# Mutations in a minibinder against an AP complex mu/sigma subunit domain-containing protein

The target is a eukaryotic AP complex mu/sigma subunit domain-containing protein.

Target sequence: MIKFVLMVNKQGQTRLAQYYDFLSIQERVALEAEIIRKCLGRNESQCSFVEYRGYKVIYRRYASLFFIVGVKDDDSENELGILEFIHALVETMDKYFESVCELDIMFNLEKAHFILDEMVMNGYIVETNKISILKPIHLMEKASCSLGRVQVSSYKRRERVQRLDHGGGQLGRRGHPRAGRSGRQDRGHHGAAA

Starting binder: DRELFERAQRGQVLLRALRREAVEVLTQIDLSSPEGRRAIRELFAQGAALRRSGAVVDTFAWNEGLPDDDPESERRADRYMRLNFGASDEARRR

Predicted complex (target, then binder):
Amino acid sequence: MIKFVLMVNKQGQTRLAQYYDFLSIQERVALEAEIIRKCLGRNESQCSFVEYRGYKVIYRRYASLFFIVGVKDDDSENELGILEFIHALVETMDKYFESVCELDIMFNLEKAHFILDEMVMNGYIVETNKISILKPIHLMEKASCSLGRVQVSSYKRRERVQRLDHGGGQLGRRGHPRAGRSGRQDRGHHGAAA
Amino acid sequence: DRELFERAQRGQVLLRALRREAVEVLTQIDLSSPEGRRAIRELFAQGAALRRSGAVVDTFAWNEGLPDDDPESERRADRYMRLNFGASDEARRR
Repeated sequence: MIKFVLMVNKQGQTRLAQYYDFLSIQERVALEAEIIRKCLGRNESQCSFVEYRGYKVIYRRYASLFFIVGVKDDDSENELGILEFIHALVETMDKYFESVCELDIMFNLEKAHFILDEMVMNGYIVETNKISILKPIHLMEKASCSLGRVQVSSYKRRERVQRLDHGGGQLGRRGHPRAGRSGRQDRGHHGAAA
Repeated sequence: DRELFERAQRGQVLLRALRREAVEVLTQIDLSSPEGRRAIRELFAQGAALRRSGAVVDTFAWNEGLPDDDPESERRADRYMRLNFGASDEARRR
């Protein structure tokens, strides 16, 4: 049962954190500081397992990011399963972001969590197939785009009149207003919410 | 806050279930059709209603469609930091 997932850069800054067991802020500060120090201080040839305060910590470096997973159990079969999970997570993010890097996580934290949330529920690994993981995410993106194209001209507050910012008014990420085929190629700005 | 954490975890599960149900419904409909757009609106409204009812704490519908200066956007970001990061990560924000 997974207790936390961290994504950390080479400077030790946490870019994504998901806890599945409650820890106080002080506990999380101490845990992250020690886990990051231990994982970043090891060389590439060392075993990717570290123990800390009753946690077994499994990690893998990918490009500029460390993928760090903590569990309570010390079973070696668990360790291999967690390494397979990390591999599936990396490949899924790599497929979605087309060669994932630190900036993709920083600017798309919601999407990164959507991927993780499809794979892990309450610390249980429930999906590892990247096509199955990405299918609901891609479908929701298509649906959001289609709805935004429908709402752009009828409901969205005009940017100069109101401050309702979703529903695809002047929103021009990849979605266009939909009313048949005509004139729908305008994409002005990214749809990422601030 | 343990209560907020437990609500956020339950919300995560419920929203995942909604997304999986959406896959089942929406893969059978032409998303560009009036019927498809209506189905999409109903599913999105269902998710929004869950969030408004307090039945879930949605830590990651945050900022979608909200302006940066909206107080709700700020509250969601604060909830995320409280639930997922150590307090000392303040410096990693731009």

Every structure and effect on binding described here comes from calculation, not experiment.

## Trial 1

The binder receives leucine in place of Ile40, tryptophan in place of Phe60 and arginine in place of Leu83. Ile40 touches target Ala143 and Leu147, Phe60 meets target Leu109, Glu110 and His113, and Leu83's backbone hydrogen-bonds to target Arg28. Computed binding goes down sharply. No reliable pose emerges, leaving the cause open.

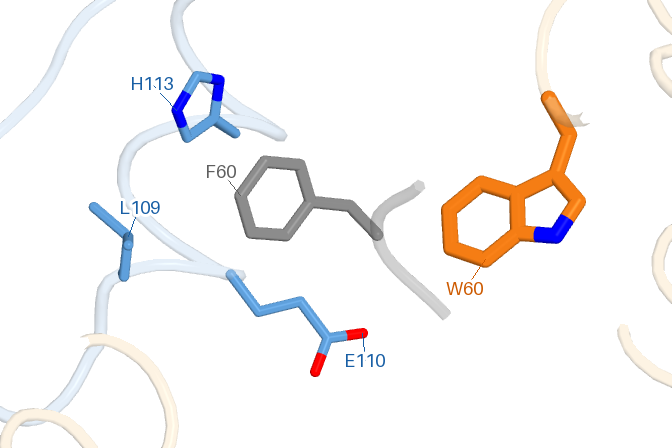
Tryptophan in place of Phe60, overlaid on the earlier pose near target Leu109, Glu110 and His113 (old side chain gray, new orange, target blue). Throughout, dashed lines are the polar contacts of just the one model drawn; some don't hold up in repeat predictions, and the text doesn't count them.

## Trial 2

Leucine stands in place of Asp1, threonine in place of Arg16 and histidine in place of Ile40. Asp1 grazes target Phe22, Arg16 salt-bridges target Glu118, and Ile40 meets target Leu147. The calculation strongly disfavors the set. The pose is uncertain, but threonine cannot supply arginine's reach or charge.

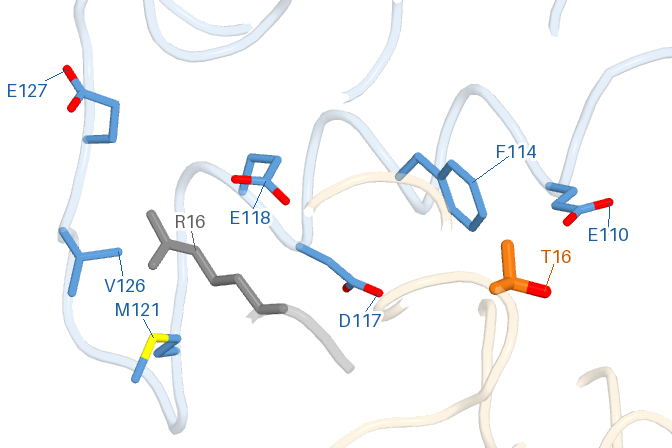
Threonine in place of Arg16, overlaid on the earlier pose near target Asp117 and Glu118.

## Trial 3

This trial puts leucine in place of Ala22, valine in place of Leu31 and phenylalanine in place of Trp62. Ala22 brushes target Leu139 and Met140, Leu31 contacts target Lys142 and Ser146, and Trp62 grazes target Glu110. The variant is predicted to bind far worse. Without a dependable pose, these conservative changes are hard to interpret.

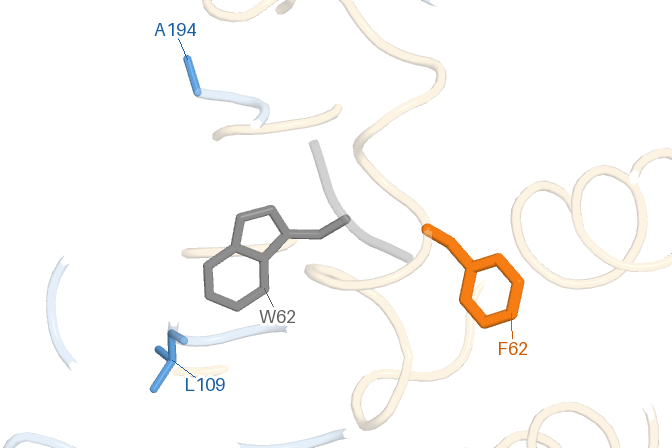
Phenylalanine in place of Trp62, overlaid on the earlier pose near target Leu109.

## Trial 4

The mutations are methionine in place of both Gln12 and Leu83, and leucine in place of Ala87. Gln12 hydrogen-bonds to target Asp117, Leu83's backbone to target Arg28, and Ala87 skims target Val29. By the model, binding is much less likely. Placement is unresolved, though losing Gln12's hydrogen-bond donor may contribute.

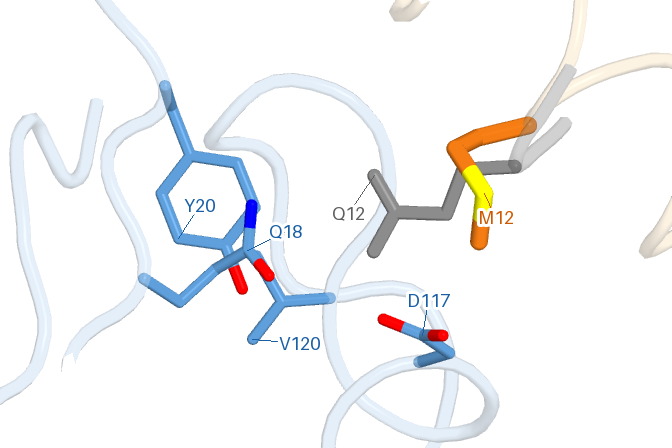
Methionine in place of Gln12, near target Asp117 and Val120.

## Trial 5

Glutamine appears in place of Arg16, methionine in place of Phe60 and glycine in place of Ala61. Arg16 pairs with target Glu118, Phe60 meets target His113, and Ala61 brushes target Glu110. The combination is computed to be highly unfavorable. No trustworthy pose results; the lost charge or a glycine-loosened helix could be responsible.

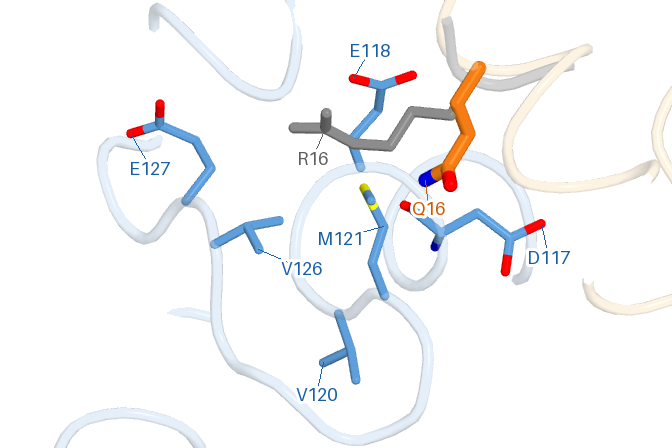
Glutamine in place of Arg16, overlaid on the earlier pose near target Asp117 and Glu118.

## Trial 6

The binder takes isoleucine in place of Phe5, valine in place of Ile40 and methionine in place of Arg92. Phe5 covers target Tyr19 through Phe22, Ile40 meets target Leu147, and Arg92 lies near the like-charged target Arg15. Computed binding drops steeply. The model settles on no pose, but losing aromatic packing may outweigh any relief from repulsion.

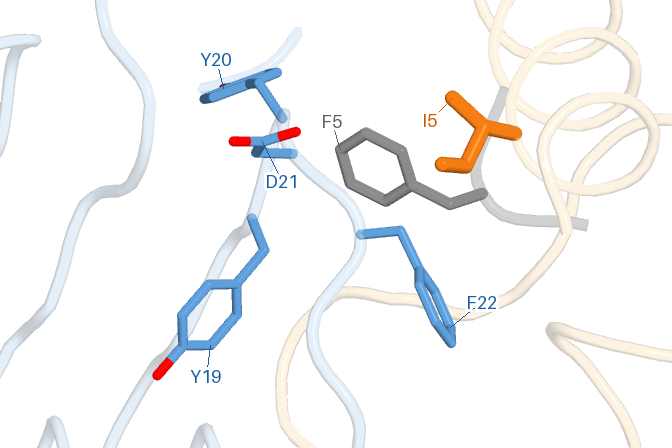
Isoleucine in place of Phe5, near target Tyr19, Tyr20 and Phe22.

## Trial 7

Here alanine stands in place of Val23, tyrosine in place of Leu66 and leucine in place of Phe85. Val23 touches target Lys135, Pro136 and Leu139, Leu66 has no steady partner, and Phe85 lines target Thr14 through Ala17. Predicted binding is essentially unchanged. In a shifted pose, Ala23 keeps only target Pro136, while Tyr66 and Leu85 hold no contact. The lost packing may be dispensable, or offset by binder Ala22 settling against target Met140.

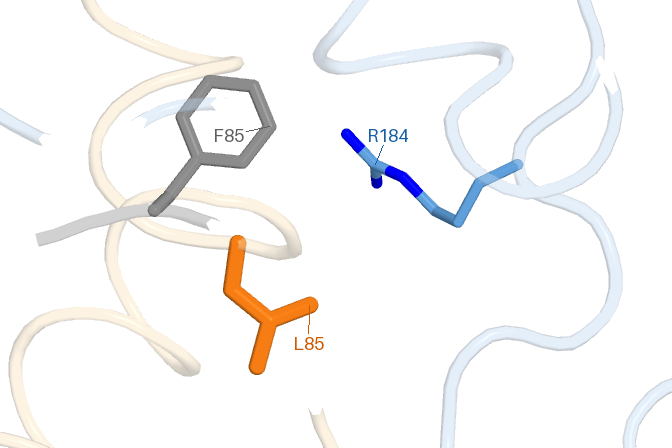
Leucine in place of Phe85, with the old binder overlaid on the new pose near target Arg184.

## Trial 8

The trial introduces lysine in place of Gln46, proline in place of Asp68 and threonine in place of Asn84. Only Asn84 has a steady partner, target Ala17. The calculation strongly favors this variant, which becomes the running best.

The binder adopts a different pose, with Thr84 against target Phe114, a ring that could suit threonine's methyl group. Lys46 and Pro68 make no lasting contact, although proline may stiffen its loop. No mutation can be credited alone.

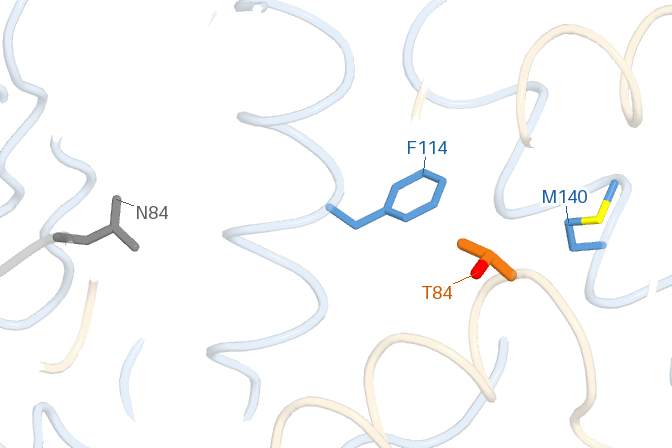
Threonine in place of Asn84, with the old binder overlaid on the new pose near target Phe114 and Met140.

## Trial 9

The new running best receives glutamate in place of Thr27, arginine in place of Leu31 and lysine in place of Arg37. These positions respectively graze target Lys135, contact target Lys142 and Ser146, and touch target Leu147. Computed binding goes down. Glu27 salt-bridges target Lys135, and Arg31 and Lys37 keep their packing. However, binder Arg16 leaves target Met121 and Val126 as the pose shifts, a possible cost.

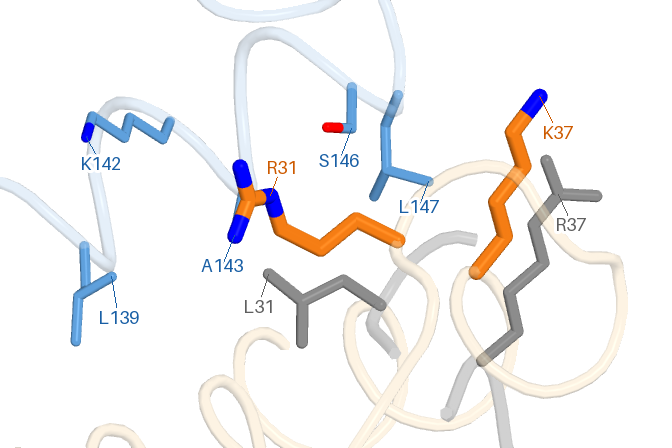
Arginine in place of Leu31 and lysine in place of Arg37, near target Lys142, Ser146 and Leu147.

## Trial 10

Lysine goes in place of Asp1, leucine in place of Glu64 and aspartate in place of Thr84. Asp1 and Glu64 skim target Phe22 and Leu109, respectively, while Thr84 meets target Phe114. The variant is predicted to bind worse. The partners persist, with Lys1 packing more firmly, but aspartate's charge probably suits the ring of target Phe114 poorly.

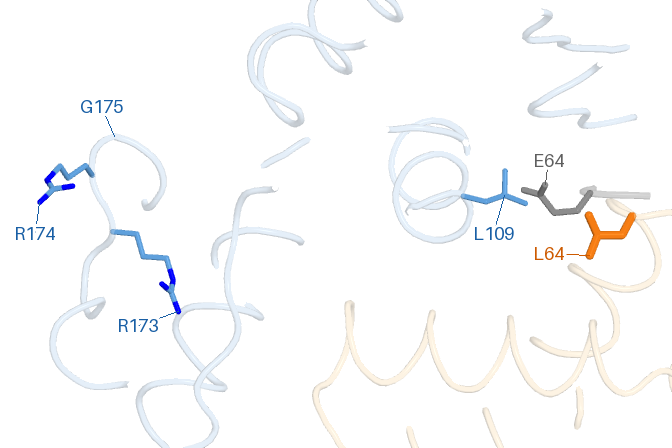
Leucine in place of Glu64, near target Leu109 and Arg173.

## Trial 11

The mutations are phenylalanine in place of Gln9, arginine in place of Trp62 and methionine in place of Arg79. Gln9 brushes target Tyr20 and Asn122, and Arg79 meets target Glu110. Trp62 now rests against target Tyr19, Phe22 and Arg28, hydrogen-bonding to the Tyr19 backbone.

The changes are computed to be very unfavorable. Phe9 packs against target Asn122 and Met79 stays on target Glu110, but Arg62 retains only a backbone bond to target Arg28. Losing the indole's packing is a likely cause, alongside binder Arg16's broken salt bridge.

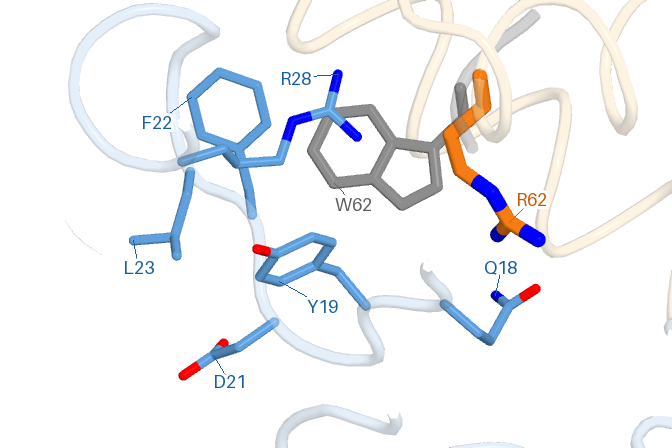
Arginine in place of Trp62, near target Tyr19, Phe22 and Arg28.

## Trial 12

This variant has tryptophan in place of Phe60, arginine in place of Trp62 and leucine in place of Glu64. Phe60 touches target His113, Trp62 covers target Tyr19, Phe22 and Arg28, and Glu64 grazes target Leu109. The model finds it far less likely to bind. Trp60 moves to target Leu109, Leu64 reaches target Ile25, and Arg62 bonds to target Gln18 and Asp117. These contacts apparently cannot replace the aromatic packing.

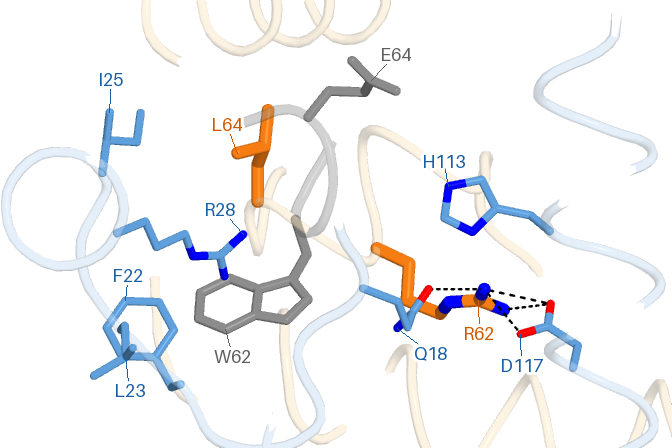
Arginine in place of Trp62 and leucine in place of Glu64, near target Gln18, Ile25 and Asp117.

## Trial 13

Methionine stands in place of Leu26, lysine in place of Arg75 and leucine in place of Ala87. Leu26 meets target Met140, Arg75 has no stable partner, and Ala87 skims target Ser144 and Val150. Computed binding falls markedly. Met26 adds target Leu139 and Ala143, Lys75 and Leu87 lack partners, and binder Arg37 leaves target Leu147. The contacts do not explain so large a loss.

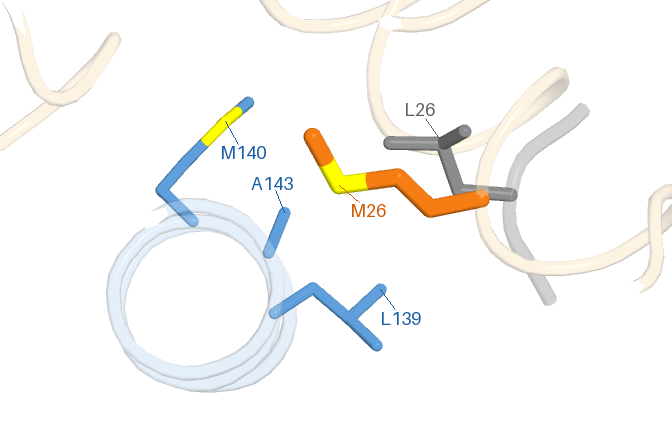
Methionine in place of Leu26, near target Leu139, Met140 and Ala143.

## Trial 14

The binder takes lysine in place of Gln12, tyrosine in place of Arg16 and histidine in place of Arg76. Gln12 hydrogen-bonds to target Asp117, while Arg16 and Arg76 salt-bridge target Glu118 and Glu110, respectively. The calculation disfavors the set. In a different pose, Lys12 pairs with target Asp117, Tyr16 keeps only the packing against target Met121 and Val126, and His76 disengages. One new salt bridge seemingly cannot repay two lost.

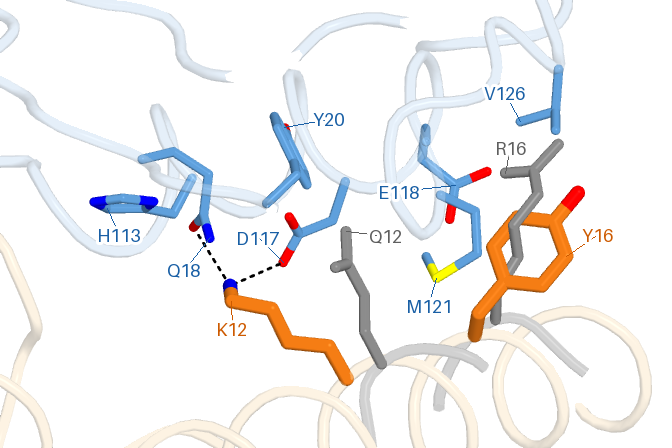
Tyrosine in place of Arg16 and lysine in place of Gln12, near target Asp117, Glu118 and Met121.

## Trial 15

Serine appears in place of Ile40, tyrosine in place of Glu64 and phenylalanine in place of Tyr80. Ile40 touches target Ala143 and Leu147, Glu64 brushes target Leu109, and Tyr80 meets target Phe114 and hydrogen-bonds to Asp117. Computed binding stays about level. Tyr64 packs against target Leu16, Ala17, Leu109 and His113, adding two hydrogen bonds. This may balance Ser40 losing target Ala143 and Phe80 losing its hydrogen bond.

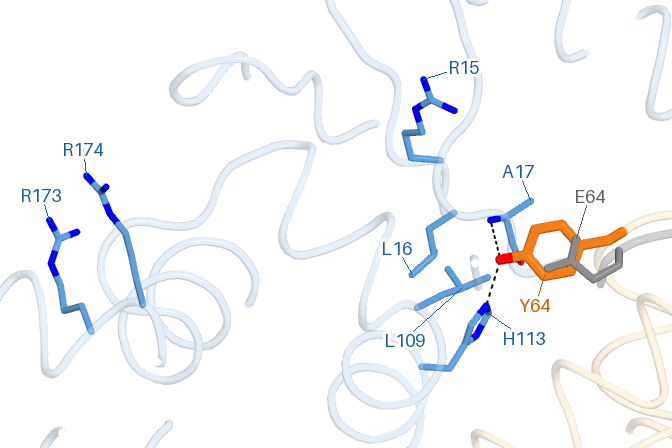
Tyrosine in place of Glu64, near target Ala17, Leu109 and His113.

## Trial 16

The trial puts arginine in place of Leu31, leucine in place of Arg82 and alanine in place of Leu83. Leu31 contacts target Lys142 and Ser146, Arg82 has no steady partner, and Leu83 meets target Glu110 and Lys111. The variant is predicted to bind better and becomes the running best.

Leu82 makes a hydrophobic contact with target Val152, a plausible source of the gain, and Ala83 keeps target Lys111. As the pose shifts, binder Arg20 gains a salt bridge to target Glu118. Arg31 sits beside the like-charged target Lys142 and also featured in trial 9, so it may merely be tolerated.

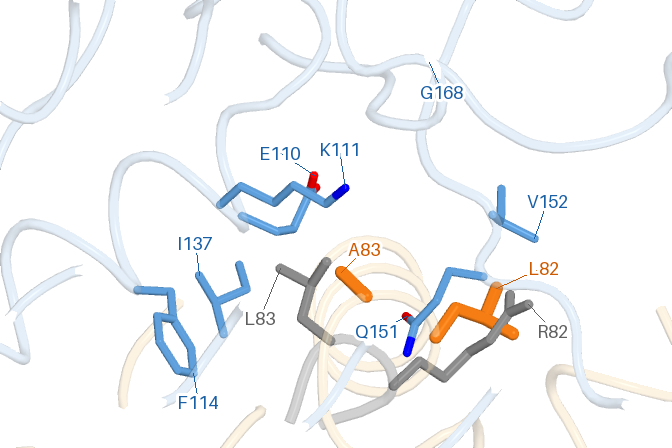
Alanine in place of Leu83 and leucine in place of Arg82, near target Lys111 and Val152.

## Trial 17

Valine goes in place of Arg7, tryptophan in place of Asn63 and asparagine in place of Leu66. Only Asn63 has steady contacts, hydrogen-bonding to target Gln18 and touching His113. The calculation heavily disfavors the variant. The binder docks differently, with Trp63 on target Met140, Asn66 on target Arg149 and Val7 unengaged. Tryptophan may be too bulky for the polar site asparagine occupied.

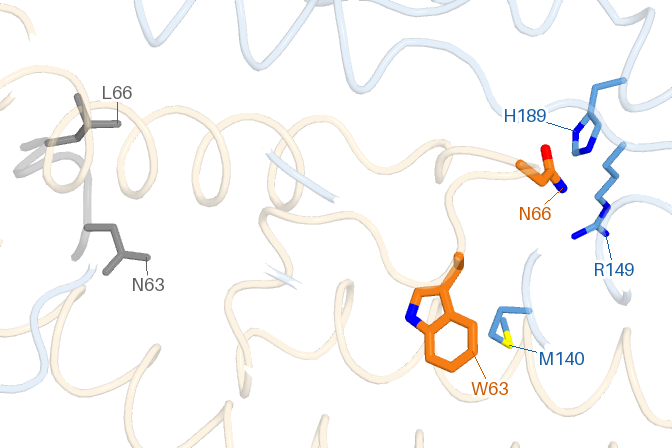
Tryptophan in place of Asn63 and asparagine in place of Leu66, with the old binder overlaid on the new pose near target Met140 and Arg149.

## The best design

The overall best combines the mutations of trials 8 and 16 and is predicted to bind far better than the starting design.

Final binder: DRELFERAQRGQVLLRALRREAVEVLTQIDRSSPEGRRAIRELFAKGAALRRSGAVVDTFAWNEGLPPDDPESERRADRYMLATFGASDEARRR

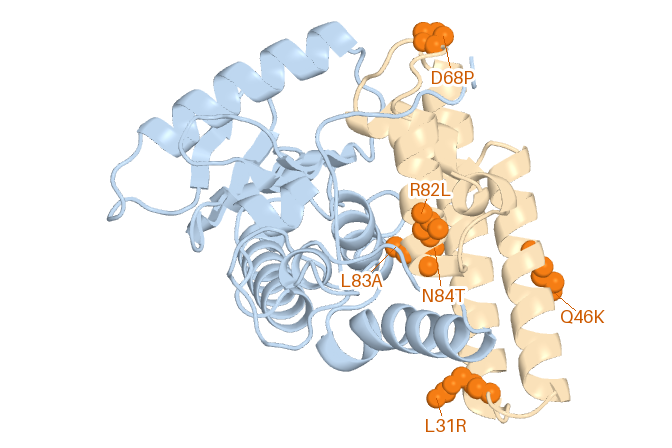
The final complex, with the target pale blue, the binder pale orange and side chains that differ from the start as orange spheres.

## What the predictions favor

Mutations were always made together, so preferences at single positions are inferences. The target's acidic residues appear to want long, positive side chains and hydrogen-bond donors: binder Arg16, Arg19 and Arg20 at target Glu118, binder Arg76 at target Glu110, and binder Gln12 at target Asp117. The target stretch from Tyr19 to Phe22 suits the binder's aromatic Phe5 and Trp62, while target Gln18 and His113 accommodate the small, polar binder Asn63, with binder Phe60 alongside.

Nonpolar binder side chains at 23, 26, 40 and 44 cover the target helix from Pro136 to Leu147, although smaller residues at 23 and 40 appear in neutral variants. The predictions also favor uncharged packing by binder Thr84 on target Phe114 and binder Leu82 on target Val152.

They argue against removing the charge at binder position 16, replacing the rings at 5, 60 or 62, adding bulk at 63, or placing an acid at 84. Extra contacts alone do not ensure better predicted binding, especially when established ones are lost.